# Recognising the strands and helix of a DUF433 protein

How does an antibody grip a surface made of exposed backbone, nonpolar side chains and charged arginines? Backbone needs well-aligned hydrogen bond partners, nonpolar groups need close packing, and charges need water or a polar neighbour. This bacterial DUF433 domain-containing protein poses all these demands across its strands, loops and an adjoining helix.

The target sequence is: MRKVSIDQLEPGMVLERPILRGSTVFLGKGVVLGETAISRLRSMEIEHAFVEGSEEQPISRDEAMTLLDERFRNKEDDPLLKHIKNLVREHIAGLYD

The starting antibody Fv is: VH: QVQLVQSGAEVKKPGSSVKVSCKASGGTFRDFLISWVRQAPGQGLEWMGWIDPILDAYNYAQKFQGRVIITADESSNTAYMELNSLKSEDTAVYYCAKGKSLMDLLFDDDDDDDTIIWGQGTMVTVSS VL: DIVLTQTPLSLPVSLGDQASISCRSSQSLVRYYGIKGFHWYLQKPGQSPKLLIYKVSNRASGVPDRFSGSGSGTDFTLKISRVEAEDLGVYFCSQGNYSGPQTFGAGTKLELK

Structure prediction before any mutation:
């Protein structure tokens, strides 16, 4: 799933989340957008849409843990921040299981 | 009254393709969202996808992604459904159905009559 | 994806009986998409499906007033106050919020005992 600005929409992009008008679905999940649909979306004062696409290739477990350690460098002497780091570590580890 | 007339029955071999047509009369094709639905013998209804010619937008069911192509030719008032890489499990009656264009959600009152009309169906048999 | 579960799958009746068919959605249709895309169809043997009830409770043109639809959220019901011979066939519920994926219930066969 990718968040794109309305100005960056191109024909052939596929909606990953619905676009609403009030409480009613205008364009649902899975719609492949053409130029006319994109033009209408631009006129609706919508800033972003969620479209299909791969996130960048997932980083390895080791790289993710390294980035976590770098983010918390010199912050582990605070017991609250140490606890938060451990919760985030468990969450990241779960993504690779 | 709008009527949808589909192309005739087809017999196909596994691995080939079929293209079923759906011609509207009594209205313009631009006014409609056209859905394709199939029904295997003795089974229920399975949605394949739709096209909205006015919005130039479409949506394919995930089961058929990569195998189905739905198009509309406004000059001939005809929609098409092409299914590639046919298997025996694709033996079914294929229906087109028309509904209200998505553009009507932007401009029309919610109390409008929502008429849904189906074509007569096209039997596609896939056998070796 | 939204799954529609119809009950019963077979409904044996005598002519003149009341009949009730349920359709349950795996997700609330009101909260996110509205119920404007919830419909009932009747398919008679050898025929294409025909619209019976649209937008939950509105009878399609030519549908007798013995048919009524109701429901909201996840639970929807089709009722026939007095079954006639022309009512026999397979009933399908469907949802399709106009622009999203469309789904159908498995069908309910209304048949004579």
């Amino acid at each position: 799933m990718r968040k794109v600005s309305i100005d960056q929409l191109e024909p052939g992009m596929v909606l990953e989340r619905p676009i609403l008008r009030g409480s009613t679905v205008f364009l649902g999940k899975g719609v492949v957008l053409g130029e006319t649909a994109i033009s209408r979306l631009r006129s609706m004062e919508i800033e972003h849409a969620f479209v299909e696409g791969s996130e960048e290739q997932p980083i390895s477990r080791d790289e993710a843990m390294t980035l976590l350690d770098e983010r918390f460098r010199n912050k582990e002497d605070d017991p609250l921040l140490k606890h938060i780091k451990n919760l985030v570590r468990e969450h990241i580890a779960g993504l690779y299981d | 009254q709008v009527q949808l007339v589909q192309s005739g029955a087809e017999v196909k071999k596994p691995g080939s393709s079929v293209k079923v047509s759906c011609k509207a009369s009594g209205g313009t094709f631009r006014d409609f969202l056209i859905s394709w639905v199939r029904q295997a013998p003795g089974q229920g209804l399975e949605w394949m996808g739709w096209i909205d010619p006015i919005l130039d937008a479409y949506n394919y069911a995930q089961k058929f992604q990569g195998r189905v192509i739905i198009t509309a030719d406004e000059s001939s008032n005809t929609a098409y459904m092409e299914l590639n890489s046919l298997k025996s499990e694709d033996t079914a009656v294929y229906y087109c159905a028309k509904g209200k264009s998505l553009m009507d959600l932007l401009f029309d009152d919610d109390d409008d009559d929502d008429t849904i009309i189906w074509g007569q169906g096209t039997m596609v048999t896939v056998s070796s | 994806d939204i799954v529609l579960t119809q009950t019963p799958l077979s409904l044996p009746v005598s002519l003149g009986d009341q009949a009730s068919i349920s359709c349950r959605s795996s997700q609330s249709l009101v909260r996110y998409y509205g119920i404007k895309g919830f419909h009932w169809y009747l398919q008679k043997p050898g025929q294409s499906p025909k619209l019976l009830i649209y937008k939950v409770s509105n009878r399609a043109s030519g549908v007798p007033d013995r048919f009524s639809g109701s429901g909201s959220g996840t639970d929807f019901t089709l009722k026939i106050s007095r079954v006639e011979a022309e009512d026999l066939g397979v009933y399908f519920c469907s949802q399709g919020n106009y622009s999203g994926p469309q789904t159908f219930g498995a069908g309910t066969k209304l048949e004579l005992k």

All structures and binding effects here are computed, and none has been tested experimentally. H: and L: mark the antibody's heavy and light chains, and unprefixed residues belong to the target. Numbering runs sequentially along each chain.

At the start, CDR-H2 lies along the target from Lys29 to Ala37 and also touches Phe26. CDR-H3 reaches Arg21, Phe26 and Arg40, while the light chain meets Val25 through Gly28. Each mutant is compared with the template, the best design so far.

## CDR-L3 and CDR-H2

L:Tyr98 makes no steady contact with the target. Is the L:Tyr98→His mutant predicted to bind more tightly or more loosely than the template?

More tightly, and it becomes the template. Histidine makes no steady contact either, so direct interactions do not explain the gain. The smaller ring may influence how CDR-L3 sits.

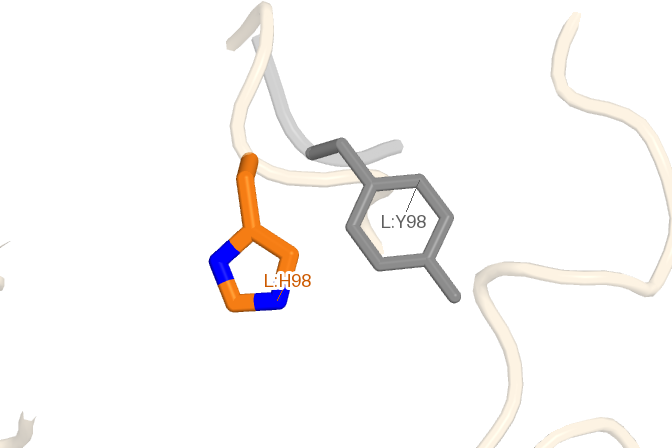
L:Tyr98→His, with the old side chain gray and the new one orange; target residues, blue in these close-ups, are too distant to appear. Dashes in these pictures mark polar contacts in a single prediction; a bond that most other predictions lack is treated as absent in the text.

H:Asp56 packs against Gly34 and hydrogen bonds to the backbones of Gly34 and Glu35. How does H:Asp56→Trp affect predicted recognition?

Recognition suffers greatly, and the template stays. The complex can no longer be modelled with confidence. A bulky indole probably cannot fit so close to the target backbone, where the helix begins.

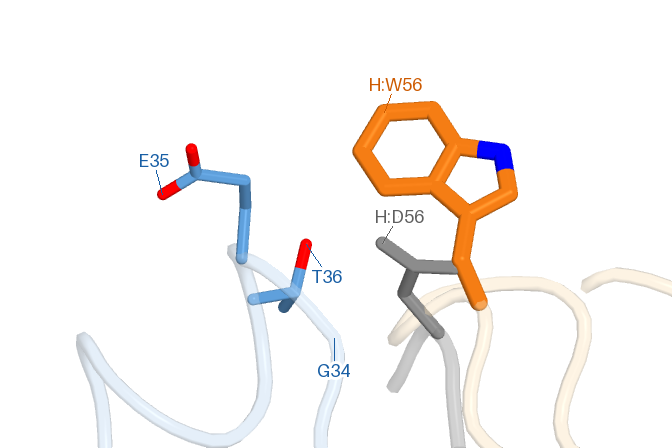
H:Asp56→Trp laid onto the template's pose, with Gly34, Glu35 and Thr36.

L:Ser99 packs against Leu27 and hydrogen bonds to the backbones of Phe26 and Gly28. Is L:Ser99→Thr predicted to improve on the template?

No, it is a large step backward and is dropped. No reliable binding arrangement emerges. Threonine keeps the hydroxyl but adds a methyl branch, for which there may be no room.

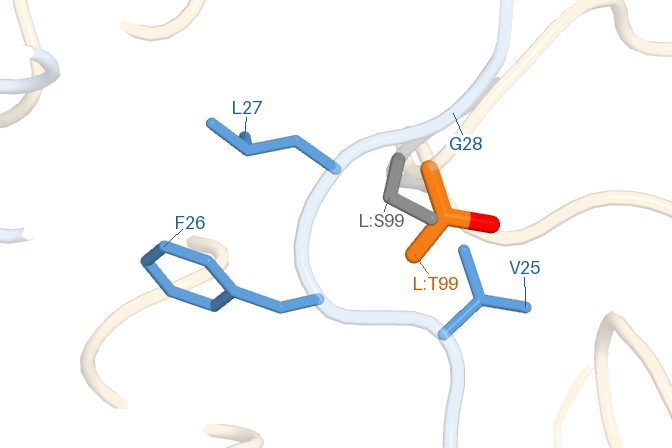
L:Ser99→Thr beside Val25, Phe26, Leu27 and Gly28.

## CDR-H3 and the light-chain loops

H:Phe107 only grazes Arg40. Does the model make H:Phe107→Glu a tighter or a looser binder?

Tighter, and the mutation is carried forward. Glutamate also just brushes Arg40. A negative charge may suit this positive neighbourhood better than a phenyl ring, although no steady salt bridge appears.

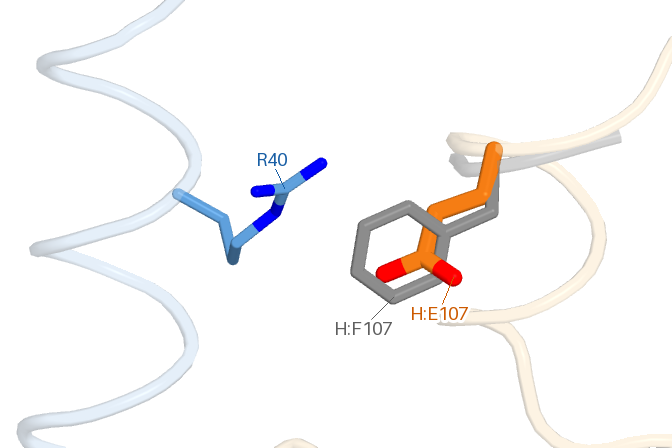
H:Phe107→Glu near Arg40.

L:Val30 has no steady target contact, whereas L:Ser99 engages Phe26, Leu27 and Gly28. What does L:Val30→Leu/L:Ser99→Gly do to predicted recognition?

Recognition looks essentially the same, so the template stands. L:Leu30 stays out of contact, and L:Gly99 keeps only the backbone bond to Gly28. L:Tyr33 regains its starting contact with Val25, which might offset the losses.

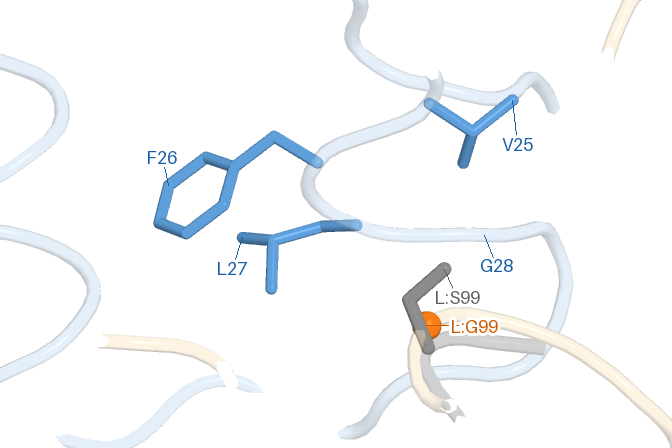
L:Ser99→Gly beside Val25, Phe26, Leu27 and Gly28.

H:Thr115, in CDR-H3, has no lasting contact with the target. Is H:Thr115→Asp expected to be an improvement?

No, it is roughly equal and is not kept. The aspartate finds no partner either, so its charge probably just faces solvent.

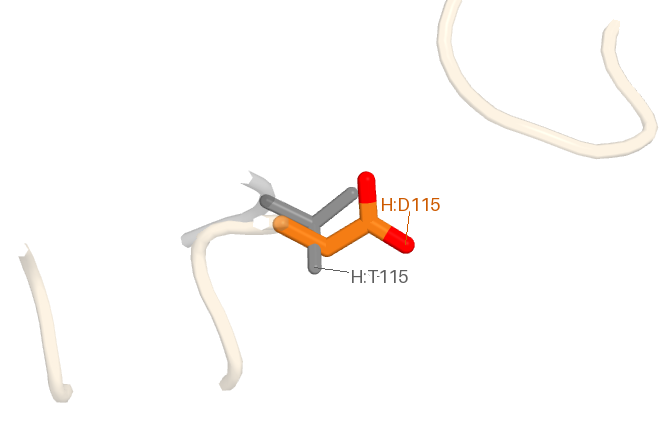
H:Thr115→Asp, with the old binder laid onto the new pose and no target residue close enough to draw.

## Around Phe26

H:Leu55 packs against Phe26 and Ala37 and shares a backbone hydrogen bond with Ala37. H:Leu102 lightly touches Phe26 and Leu27. Is H:Leu55→Ser/H:Leu102→Tyr predicted to bind more tightly or more loosely?

Far more loosely, and it is set aside. The model cannot settle on a placement. Serine may leave a nonpolar patch uncovered, or tyrosine may crowd it; the pair does not separate these possibilities.

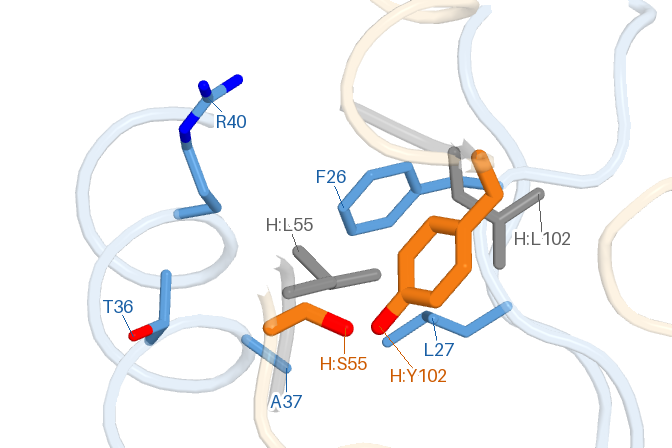
H:Leu55→Ser/H:Leu102→Tyr with Phe26, Leu27, Thr36, Ala37 and Arg40.

L:Ser99 still contacts Phe26, Leu27 and Gly28. How does L:Ser99→Gly alone affect modelled recognition?

It is essentially unchanged, and serine stays. Glycine gives up the Phe26 bond and Leu27 packing but preserves the backbone bond to Gly28. Taken with the threonine result, this suggests that small size matters more here than a hydroxyl.

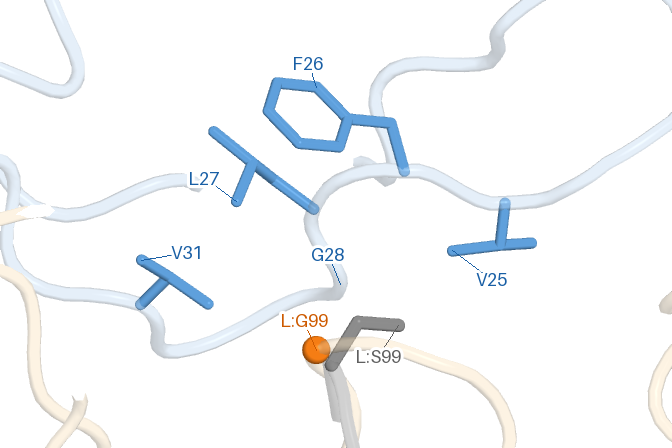
L:Ser99→Gly with Val25, Phe26, Leu27, Gly28 and Val31.

## CDR-L1 at Ser23 and Thr24

Neither L:Tyr33 nor L:Gly37 holds a steady target contact in the current template. Is L:Tyr33→Asn/L:Gly37→Tyr a predicted improvement?

Yes, and both mutations enter the template. L:Asn33 hydrogen bonds to Thr24 and L:Tyr37 grazes the same residue, while H:Asp56 loses its bond to Glu35. An amide plausibly suits this polar spot, but neither mutation can be credited alone.

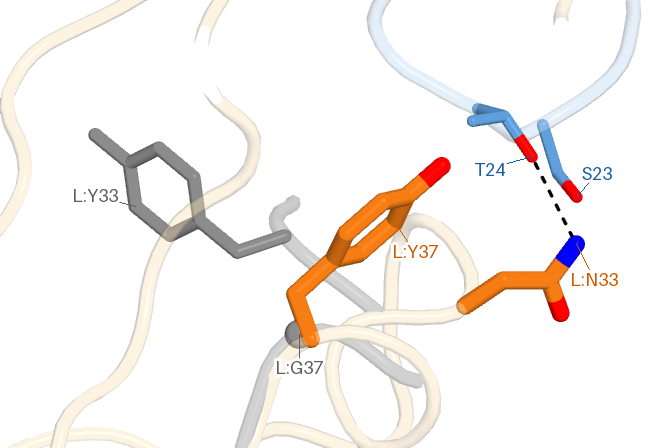
L:Tyr33→Asn/L:Gly37→Tyr near Ser23 and Thr24, with the old binder laid onto the new pose.

L:Asn33 now hydrogen bonds to Thr24. Is L:Asn33→Gln tighter or looser in the prediction?

Neither; it about matches the template, which is retained. The longer amide bonds to Ser23 and packs against Thr24, and H:Asp56 recovers its Glu35 bond. The neighbouring target hydroxyls seem to offer comparable partners.

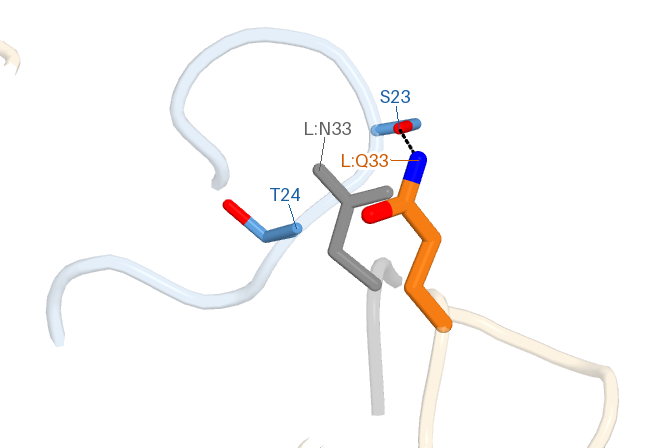
L:Asn33→Gln beside Ser23 and Thr24.

## The Val32 strand and the helix

H:Tyr58 packs against Val32 and pairs with its backbone, while H:Leu106 packs against Phe26 and Arg40. What is the predicted effect of H:Tyr58→Trp/H:Leu106→Thr on recognition?

There is little difference, and the template is unchanged. Tryptophan keeps both Val32 interactions, but threonine merely brushes Arg21, and the binder shifts. H:Met103 gains packing with Thr36 and H:Glu107 with Arg21, and H:Asp56 bonds to Glu35. Meanwhile H:Leu55 leaves Phe26 and L:Asn33 loses its Thr24 bond. These exchanges may roughly cancel.

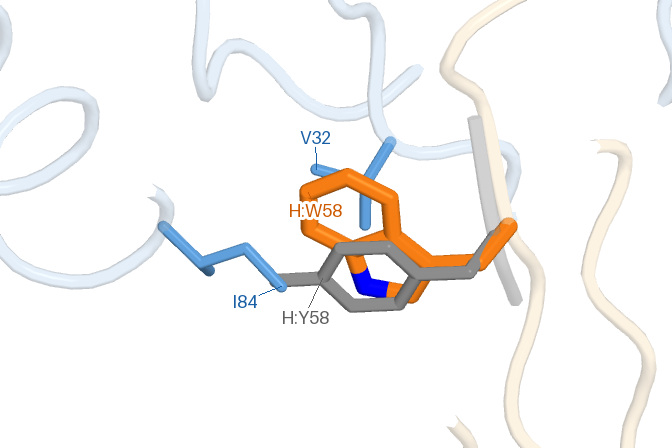
H:Tyr58→Trp with Val32 and Ile84, the old binder laid onto the new pose.

H:Asp56 and H:Tyr58 pack against Gly34 and Val32 respectively, each also making a backbone hydrogen bond. Is H:Asp56→Leu/H:Tyr58→Gln predicted to beat the template?

No, it falls far behind and is discarded. Both backbone bonds survive, but the packing at both positions disappears. H:Asn59 also loses its bond to Lys29, and L:Ser99 its contacts with Phe26 and Leu27. Backbone pairing alone appears insufficient, though either mutation could be responsible.

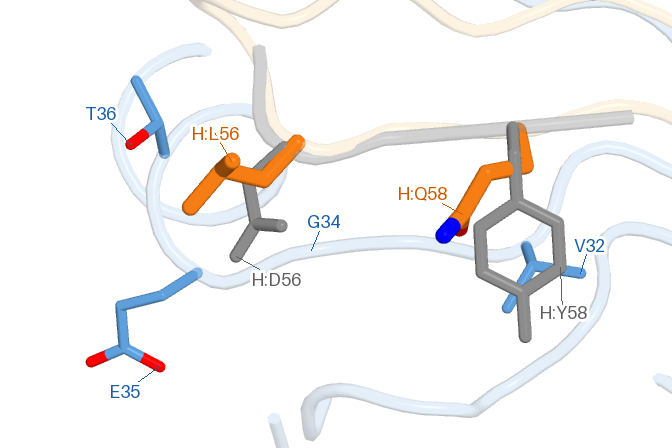
H:Asp56→Leu/H:Tyr58→Gln with Val32, Gly34, Glu35 and Thr36.

Again H:Tyr58 rests on Val32, and H:Leu106 on Phe26 and Arg40. Is H:Tyr58→Val/H:Leu106→Gln modelled as a tighter or a looser binder?

Looser, so the template remains. Valine keeps the Val32 bond and packing, and H:Asp56 regains its Glu35 bond, but glutamine only skims Arg21. The smaller side chain at H:58 or the lost leucine packing could be the cost. Leucine's loss need not be decisive, since the tryptophan/threonine pair tolerates it.

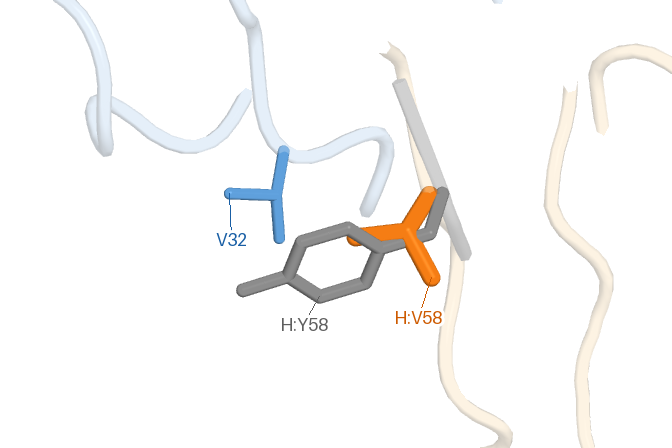
H:Tyr58→Val beside Val32.

H:Leu55 contacts Phe26 and Ala37, and L:Asn33 bonds to Thr24. How does H:Leu55→Lys/L:Asn33→Arg change predicted recognition?

Recognition suffers badly, and neither mutation is kept. The modelled complex is too uncertain to assign contacts. Lysine would bring a positive charge to a nonpolar patch near Arg40, a plausible penalty, but the arginine at L:33 may contribute too.

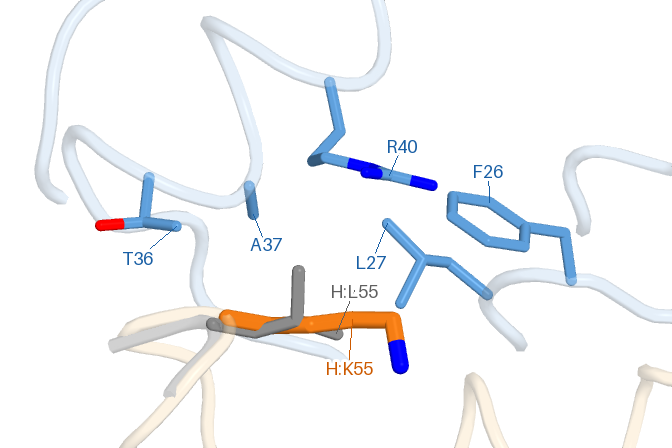
H:Leu55→Lys with Phe26, Leu27, Thr36, Ala37 and Arg40.

H:Ile54 makes only glancing contact with Thr36, as L:Gly100 does with Gly28. Is H:Ile54→Leu/L:Gly100→Ser expected to improve on the template?

Yes, and both are carried forward. Leucine still just grazes Thr36, serine has no steady contact, and H:Asp56 restores its Glu35 bond. The mutated residues' own contacts do not explain the gain; either might subtly reposition its loop.

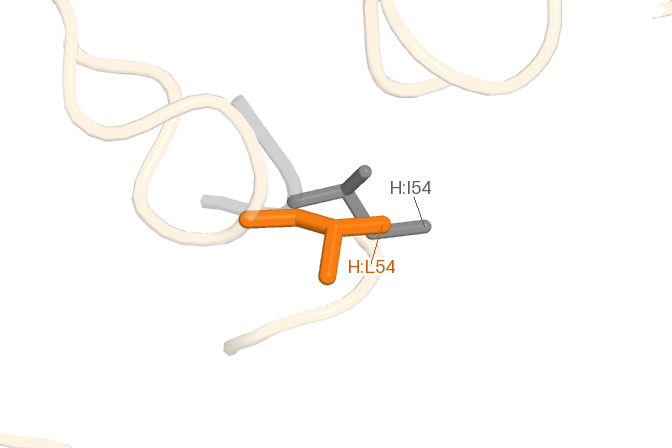
H:Ile54→Leu, with no target residue close enough to draw.

## What this target asks of a binder

The best design combines H:Ile54→Leu/H:Phe107→Glu with L:Tyr33→Asn/L:Gly37→Tyr/L:Tyr98→His/L:Gly100→Ser. It is predicted to bind far better than the starting antibody, through a confidently modelled interface.

Its sequence is: VH: QVQLVQSGAEVKKPGSSVKVSCKASGGTFRDFLISWVRQAPGQGLEWMGWIDPLLDAYNYAQKFQGRVIITADESSNTAYMELNSLKSEDTAVYYCAKGKSLMDLLEDDDDDDDTIIWGQGTMVTVSS VL: DIVLTQTPLSLPVSLGDQASISCRSSQSLVRYNGIKYFHWYLQKPGQSPKLLIYKVSNRASGVPDRFSGSGSGTDFTLKISRVEAEDLGVYFCSQGNHSSPQTFGAGTKLELK

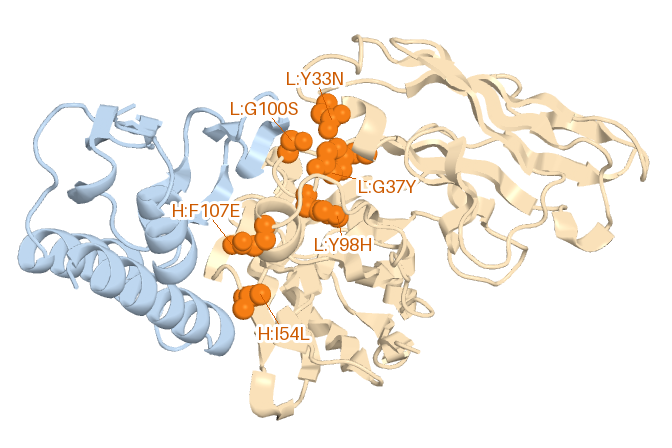
The whole final complex, with the target pale blue, the binder pale orange and side chains that differ from the start as orange spheres.

CDR-H2 carries much of this interface. H:Leu55, H:Asp56 and H:Tyr58 make backbone bonds to Ala37, Gly34 and Val32, while H:Trp50 and H:Asn59 cover Val31. In CDR-H3, H:Met103 and H:Leu106 pack against Arg40, H:Leu106 also covers Phe26 and Arg21, and the backbones of H:Leu105 and H:Leu106 bond to Arg21. L:Tyr32 rests on Leu20 and Val25. The earlier contacts of L:Asn33 and L:Ser99 are not evident in this model.

The predictions favor keeping leucine at H:55, aspartate at H:56 and an aromatic ring at H:58, with glutamate at H:107 near Arg40. They favor serine or glycine at L:99 and, more tentatively, an amide at L:33 alongside tyrosine at L:37. They argue against bulk at H:56, branching at L:99 and, on the evidence of paired mutations only, polar or charged side chains at H:55. Overall, they favor preserving the close-fitting core and tuning the residues around its rim.